The target was a GIY-YIG domain-containing protein from Eubacteriales.

Target sequence, possibly a single domain: MAGCTTLSVRNAMYWVYILHCADHTLYTGSTPRLERRIQEHNQGSGAKYTRGRRPVSLRQAWIVENRSQALRLEAFIKKLTRKEKEYLIDDPQDLLRLAKEKGYDFVIKIGDKSD

Starting binder: DIIDAQIEVVRLLLKQNQYGYKPGIMRDYLAVLKALKEEGREKEARELFEEIKSAVAKYEDKLSPEAKEALRKMEELFQ

The predicted pose of the binder on its target:
């Protein structure tokens, strides 16, 4: 067998985010470039859903370490009810607990917890 | 850098103002300020805190007790 070369790959952090749309609905997405993605949504080059519901504004975001976790977290949030999404927007530290209760197991990083 | 990514979220929320004063968001601000100070990035922490104060001042009469407590804890970080 040929020897394996270990490649050093930079960790690409992803944001999973919730936007408030002009019609007061919520949109969930994920991206490696949060500010640019929000600009794309507002310019009409984002998602089909947000294109007709501009302007959009950020309600909350979580940071995860890779694309796989971002897609899993995005899918989890998309399944939540509006009431549950509003709860997590206001209490973002509860996301991991709620995810485990519903059978998801992933690692998230939000703006703290190093204490 | 995770802290830089967190700062980006903070600044985007501050630009929008209408949600930037909610208690969960205010606790996010506090956590980022603590992380900056813990890493020795004191000037950046003070600058970001001034941005937070300026943005939140318009909503002072709407702050919940929990949001006010978070703001007070931020103030304590800088004496």
């Amino acid at each position: 067998m040929a020897g394996c070369t270990t490649l050093s790959v930079r960790n690409a952090m992803y944001w999973v985010y919730i936007l408030h749309c002009a019609d007061h609905t919520l949109y969930t997405g994920s991206t490696p470039r949060l500010e640019r993605r929000i600009q794309e949504h507002n310019q009409g080059s984002g998602a089909k859903y947000t294109r007709g519901r501009r302007p959009v504004s950020l309600r909350q975001a979580w940071i995860v370490e890779n694309r796989s976790q971002a897609l899993r977290l995005e899918a989890f949030i998309k399944k939540l009810t509006r009431k549950e999404k509003e709860y997590l927007i206001d209490d973002p530290q509860d996301l991991l607990r709620l995810a485990k209760e519903k059978g998801y197991d992933f690692v998230i990083k939000i703006g703290d917890k190093s204490d | 850098d995770i802290i830089d990514a967190q700062i980006e979220v903070v600044r985007l929320l501050l630009k929008q103002n209408q949600y930037g004063y909610k208690p969960g968001i205010m606790r996010d601000y506090l956590a980022v300020l603590k992380a900056l100070k813990e890493e020795g990035r004191e000037k950046e922490a003070r600058e970001l805190f001034e941005e937070i104060k300026s943005a939140v001042a318009k909503y002072e009469d709407k702050l919940s007790p929990e949001a006010k407590e978070a703001l007070r804890k931020m103030e304590e970080l800088f004496q």

Nothing here was measured in a lab: structures and outcomes alike were computed.

## Mutant 1

We begin with two substitutions in the binder's first helix, I to Q at position 2 and V to M at position 9. Compared with the starting design, our reference, they were predicted to reduce affinity sharply. I2 had rested against target M13, I63 and K109, and V9 against target A61. The mutant could not be placed reliably, so added polarity at one site and added length at the other both remained suspects.

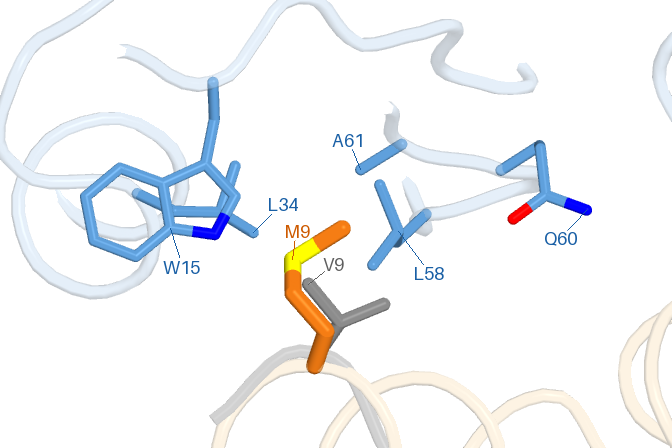
V to M at position 9, overlaid on the earlier pose near target L58 and A61, with the old side chain gray, the new one orange and target residues blue. The close-ups each come from a single predicted structure, whose polar contacts are dashed; the discussion ignores those that don't recur across predictions.

## Mutant 2

The short version for D to Y at position 28, in the second helix: likely better binding. The aspartate had hydrogen-bonded to target Q60, whereas the tyrosine lay against target P92 and Q93. Aromatic rings pair well with proline, which may explain the gain. Binder L13 also reached target Q60, and binder K22 formed a salt bridge with target D90. This became the reference.

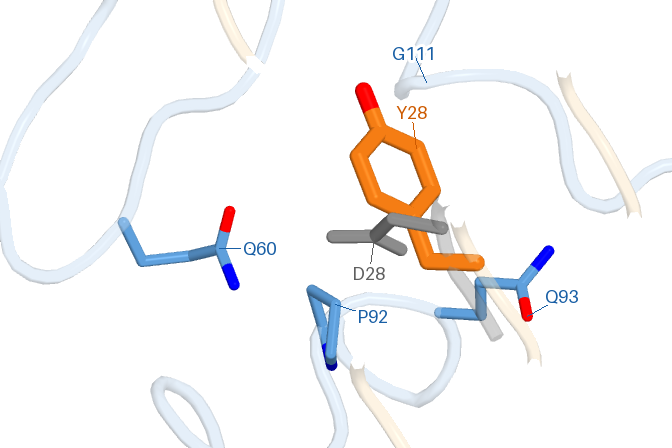
D to Y at position 28, with target Q60, P92 and Q93.

## Mutant 3

Next came K to M at position 15, G to E at 24 and A to S at 31. On this prediction, they would make binding much weaker. No dependable pose emerged. Methionine could not keep K15's salt bridge to target E35, and glutamate put a negative charge where glycine had grazed target D90, D91 and P92. Either could have hurt, as could the serine.

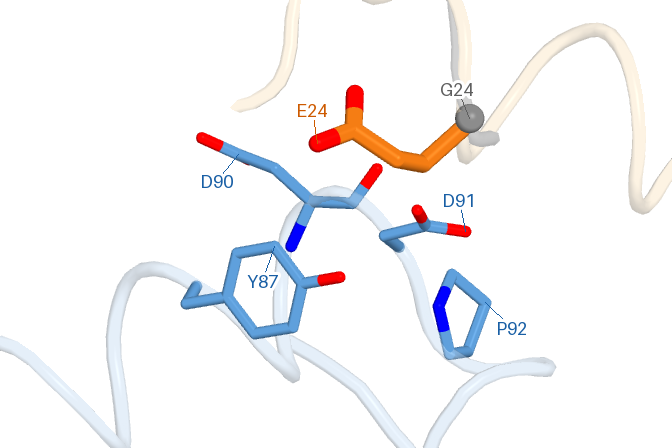
G to E at position 24, overlaid on the earlier pose near target D90, D91 and P92.

## Mutant 4

With R to E at position 27, Y to T at 28 and A to N at 31, the modelled interaction was weakened. Position 27 lost its salt bridge to target D91, the threonine only skimmed the surface that tyrosine had covered, and the asparagine found no lasting partner. Charge reversal and the missing ring were both plausible causes.

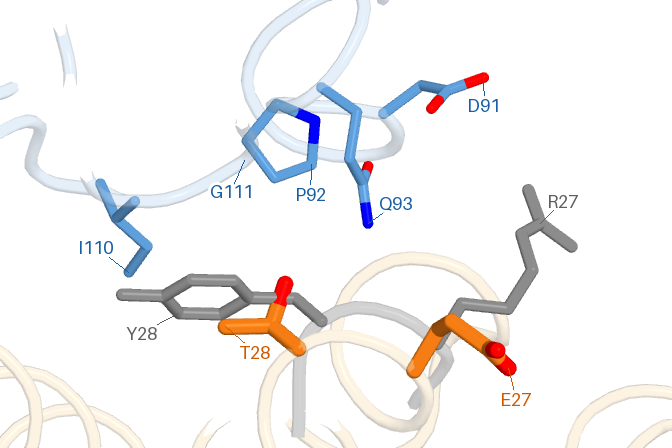
Y to T at position 28 and R to E at 27, with target D91, P92 and Q93.

## Mutant 5

E to Q at position 8, Q to K at 18 and Y to S at 19 were predicted to enhance affinity over the reference. Glutamine kept the hydrogen bond to the backbone of target E35 while removing a negative charge beside that acidic residue. That relief was a plausible explanation, though it was not isolated. In the binder's loop, position 18 stayed unengaged, and position 19 gave up its hydrogen bond to target H20. All three substitutions were carried forward.

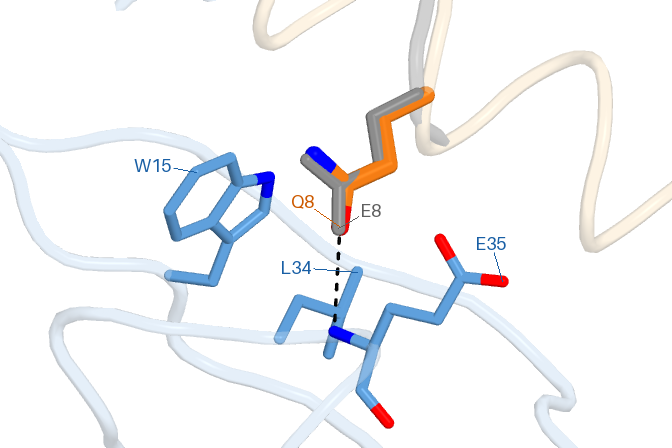
E to Q at position 8, with target W15, L34 and E35.

## Mutant 6

For K to R at positions 15 and 22, with A to K at 31, the short version was likely worse binding. Yet the arginines made salt bridges to target E35 and D90. Position 31 moved from target G111 to Q93, and binder Y28 lost a backbone hydrogen bond to that same Q93. Perhaps lysine was too long here; in any case, the new bridges were not enough.

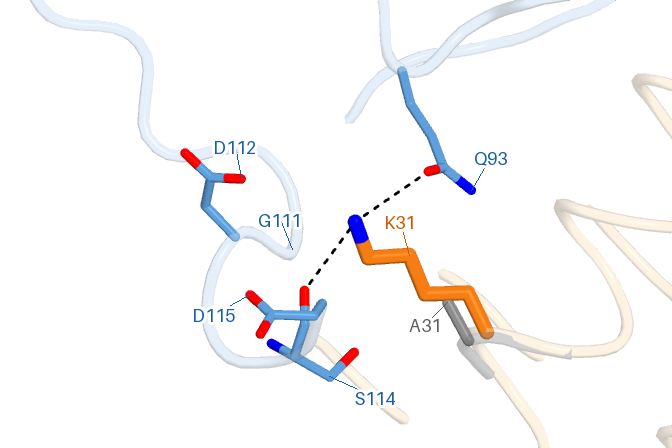
A to K at position 31, with target Q93, G111 and D112.

## Mutant 7

Q to W at positions 6 and 8, plus A to Y at 31, would make binding far weaker on this prediction. The rings did find partners: W6 met target W15, I63 and I110, W8 met target L34, E35 and I38, and Y31 met target Q93. But binder A5 lost its backbone hydrogen bond to target W15, and binder L12 left target L34. The bulk may have kept the first helix from seating closely.

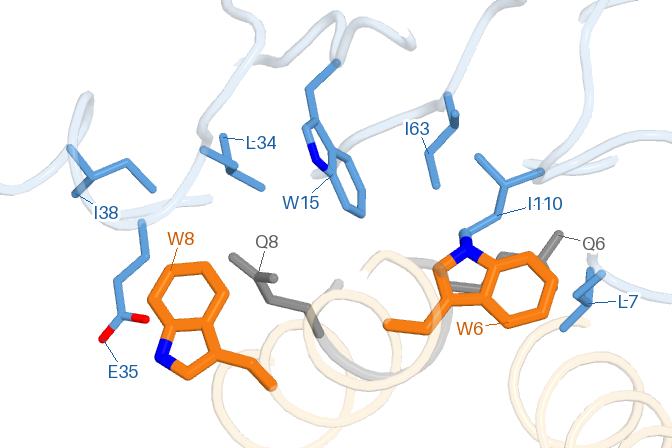
Q to W at positions 6 and 8, with target W15, L34, E35 and I63.

## Mutant 8

In the mutant with A to D at position 5, R to F at 27 and K to R at 34, the computed interaction was greatly weakened. Its placement was uncertain. A5 had nestled against target W15 and I63, an unwelcoming spot for a charge, and phenylalanine could not replace R27's bridge to target D91. K34 had held no regular partner, making it the least likely cause.

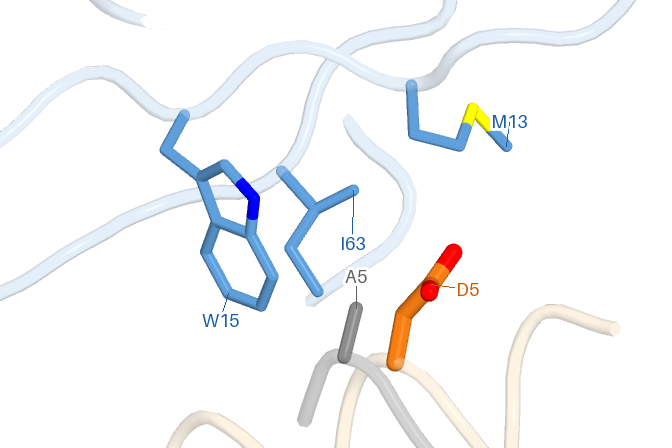
A to D at position 5, with target M13, W15 and I63.

## Mutant 9

E to R at position 38, in the second helix, was predicted to preserve affinity. A like-charge encounter with target D112 became a salt bridge, which sounds attractive, but water may have screened this pair too well for it to matter. The reference stayed.

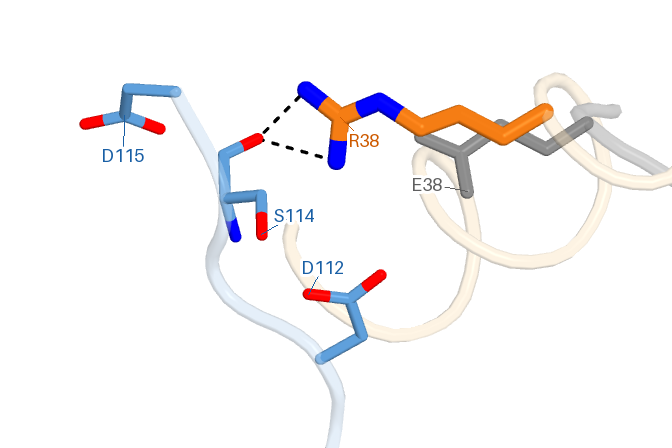
E to R at position 38, with target D112, S114 and D115.

## Mutant 10

The short version for I to V at position 2 and K to R at 34: likely no change in binding. The smaller valine kept target M13 and K109 but no longer reached I63, a contact that seemed dispensable. Position 34 remained off the interface. Neither substitution was kept.

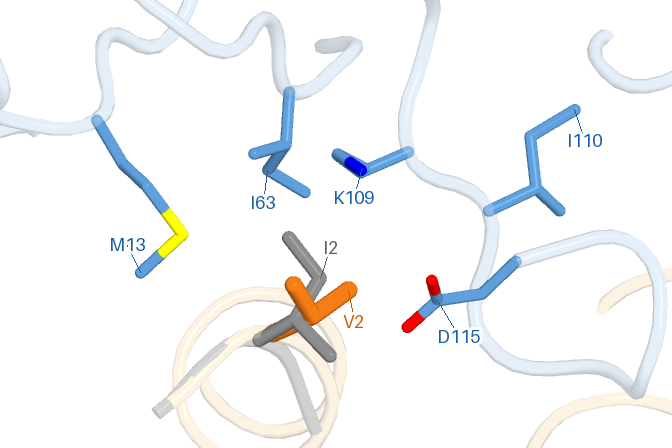
I to V at position 2, with target M13, I63 and K109.

## Mutant 11

On this prediction, L to N at position 12 with L to V at 30 would make binding much weaker. No trustworthy complex was obtained. L12 had sat among target L34, E35 and L58, where polar asparagine would be a poor match for the leucines. L30 had not engaged the target, though changing it could have disturbed the binder's fold.

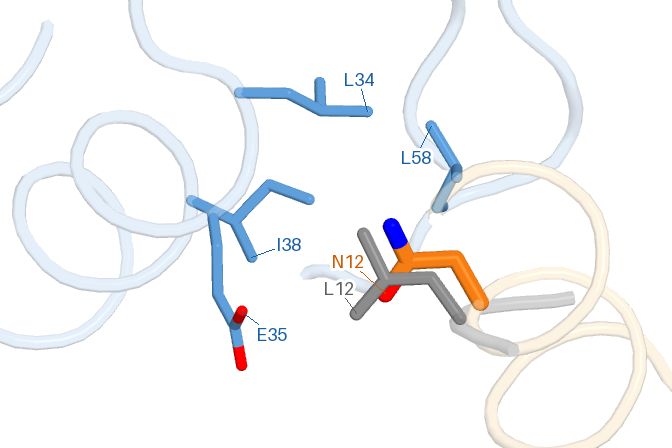
L to N at position 12, overlaid on the earlier pose near target L34, E35 and L58.

## Mutant 12

With L to P at position 13, R to L at 27 and L to Y at 30, the modelled interaction was severely weakened. Again the pose was unresolved. L13 had leaned on target L58 and Q60, and proline, lacking a backbone NH, may have distorted the first helix. The substitution at 27 also removed the charge that paired with target D91.

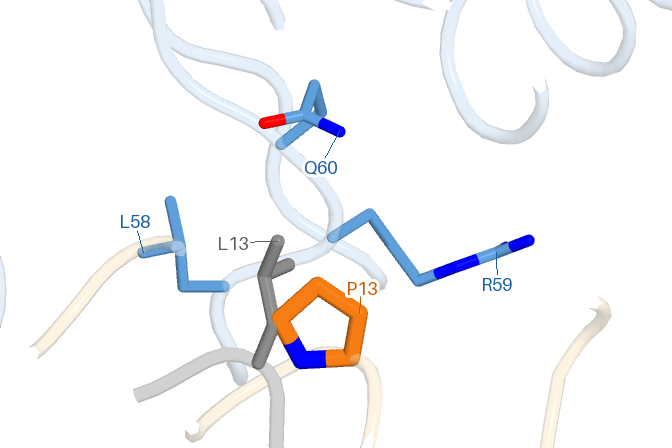
L to P at position 13, with target L58, R59 and Q60.

## Mutant 13

Q to E at position 8, Q to R at 16 and Y to D at 28 were predicted to reduce affinity greatly relative to the reference. The binder shifted. Position 8 traded its hydrogen bond to target E35 for contact with W15, position 16 left target S57, and the aspartate merely brushed target P92. Two substitutions restored starting acids, consistent with those being liabilities.

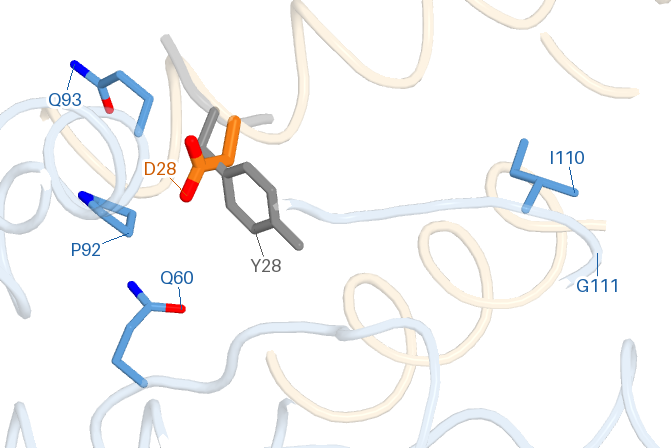
Y to D at position 28, with target P92, Q93 and I110.

## Mutant 14

For Q to L at position 8, the short version was likely no change in binding. Leucine gave up the hydrogen bond to the backbone of target E35 and lay against target W15 and E35 instead. The bond thus appeared replaceable by a moderately sized, uncharged contact. The reference kept glutamine.

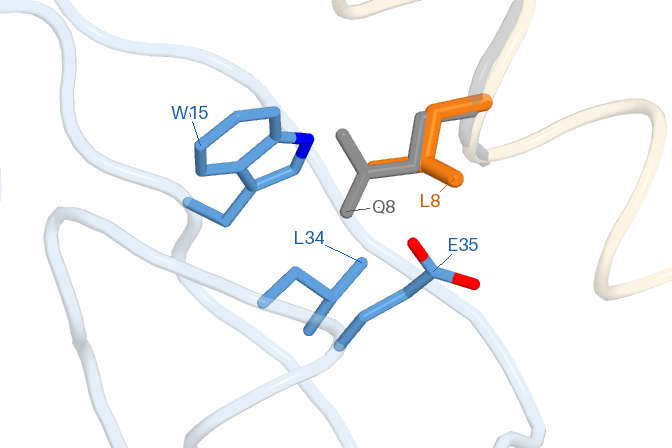
Q to L at position 8, with target W15, L34 and E35.

## Mutant 15

L to I at position 13 with Q to R at 16 would, on this prediction, make binding no different. Isoleucine kept target Q60 but lost L58. Arginine hydrogen-bonded to target H20 and S57, while approaching the like-charged target R59. Gains and losses may have cancelled, and neither substitution was retained.

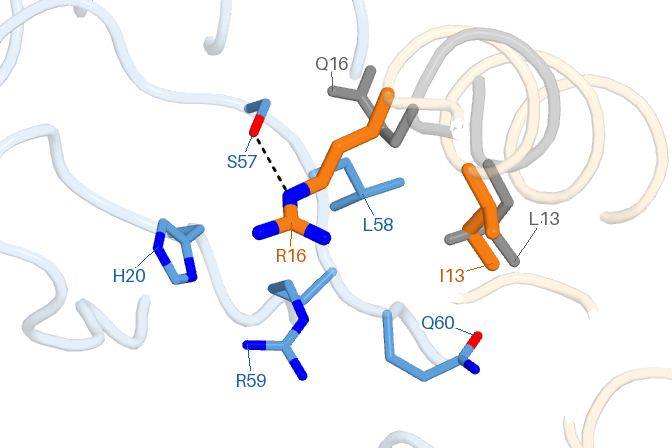
Q to R at position 16 and L to I at 13, with target H20, S57, L58 and R59.

## Mutant 16

In the mutant with I to L at position 3 and K to P at 18, the computed interaction was strengthened. Neither position held on to the target before or after, so direct contacts did not explain it. Binder N17 newly settled against target R59, and proline may have stiffened the loop there, but the leucine could also have contributed. This became the reference.

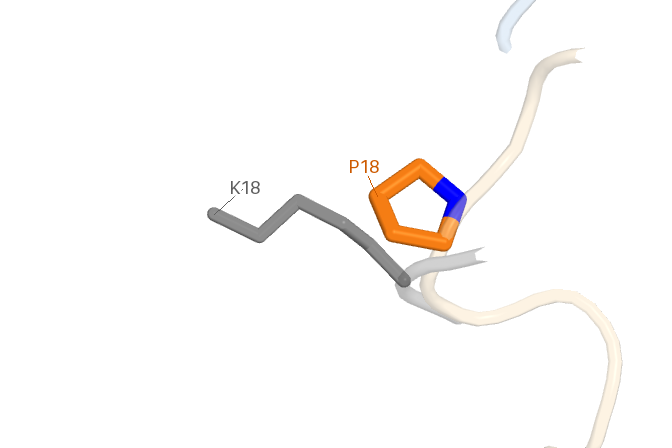
K to P at position 18, with no target residue near enough to draw.

## Mutant 17

N to E at position 17 and K to F at 22, both in the loop, were predicted to reduce affinity sharply. N17 had hydrogen-bonded to the backbone of target R59; glutamate lost touch altogether, despite its complementary charge. Phenylalanine still met target D90 but could not form lysine's salt bridge. Either polar link might have been important.

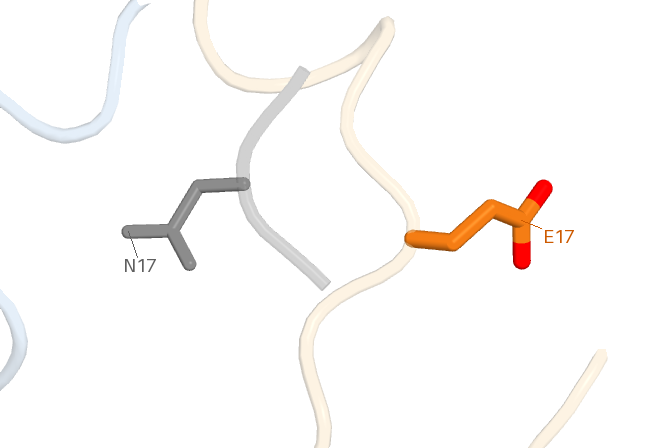
N to E at position 17, with the old binder overlaid on the new pose and no target residue near enough to draw.

## Mutant 18

The short version for A to L at position 5, Q to R at 16 and Y to T at 28: likely much worse binding. Leucine reached target M13, but A5's backbone hydrogen bond to target W15 vanished. Arginine lost glutamine's bond to the backbone of target L58, and threonine only grazed target P92 and Q93. Since R16 had been tolerated in mutant 15, crowding at 5 and the missing ring seemed the likelier causes.

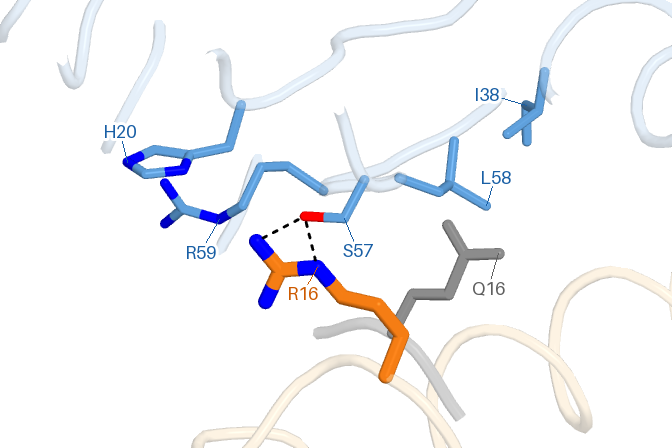
Q to R at position 16, with target S57, L58 and R59.

## What the predictions favored

Mutant 16 was the best design, with a confidently modelled interface and far better predicted binding than the start. It carried five substitutions: L3, Q8, P18, S19 and Y28.

Final sequence: DILDAQIQVVRLLLKQNPSGYKPGIMRYYLAVLKALKEEGREKEARELFEEIKSAVAKYEDKLSPEAKEALRKMEELFQ

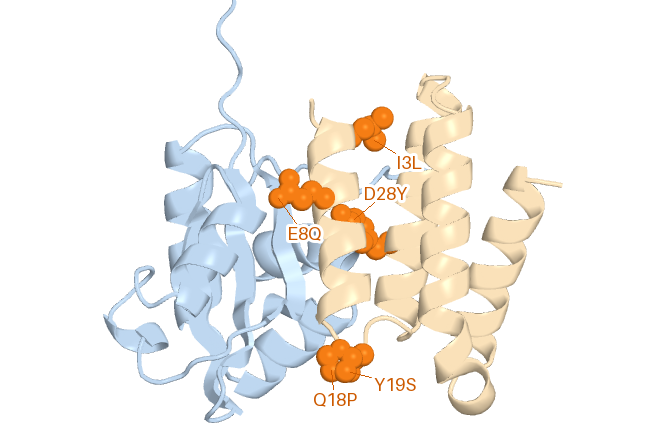
The whole final complex, with the target pale blue, the binder pale orange and side chains that differ from the start as orange spheres.

The clearest preference, isolated by a single substitution, was tyrosine over aspartate at binder position 28, against target P92 and Q93. The rest leaned mostly on combined substitutions and was less certain.

Along the binder's first helix, the predictions favored small alanine at 5 against target W15 and I63, nonpolar side chains at 2, 9, 12 and 13, and uncharged glutamine or leucine at 8 beside target E35. Further along, they favored N17 at the backbone of target R59, positive residues at 22 and 27 facing target D90 and D91, and small residues at 24 and 31.

They argued against bulky rings at 6 and 8, proline within the helix, polar groups on the nonpolar patch and acids beside the target's acids at E35, D90 and D91. Extra salt bridges, by themselves, brought no predicted gain.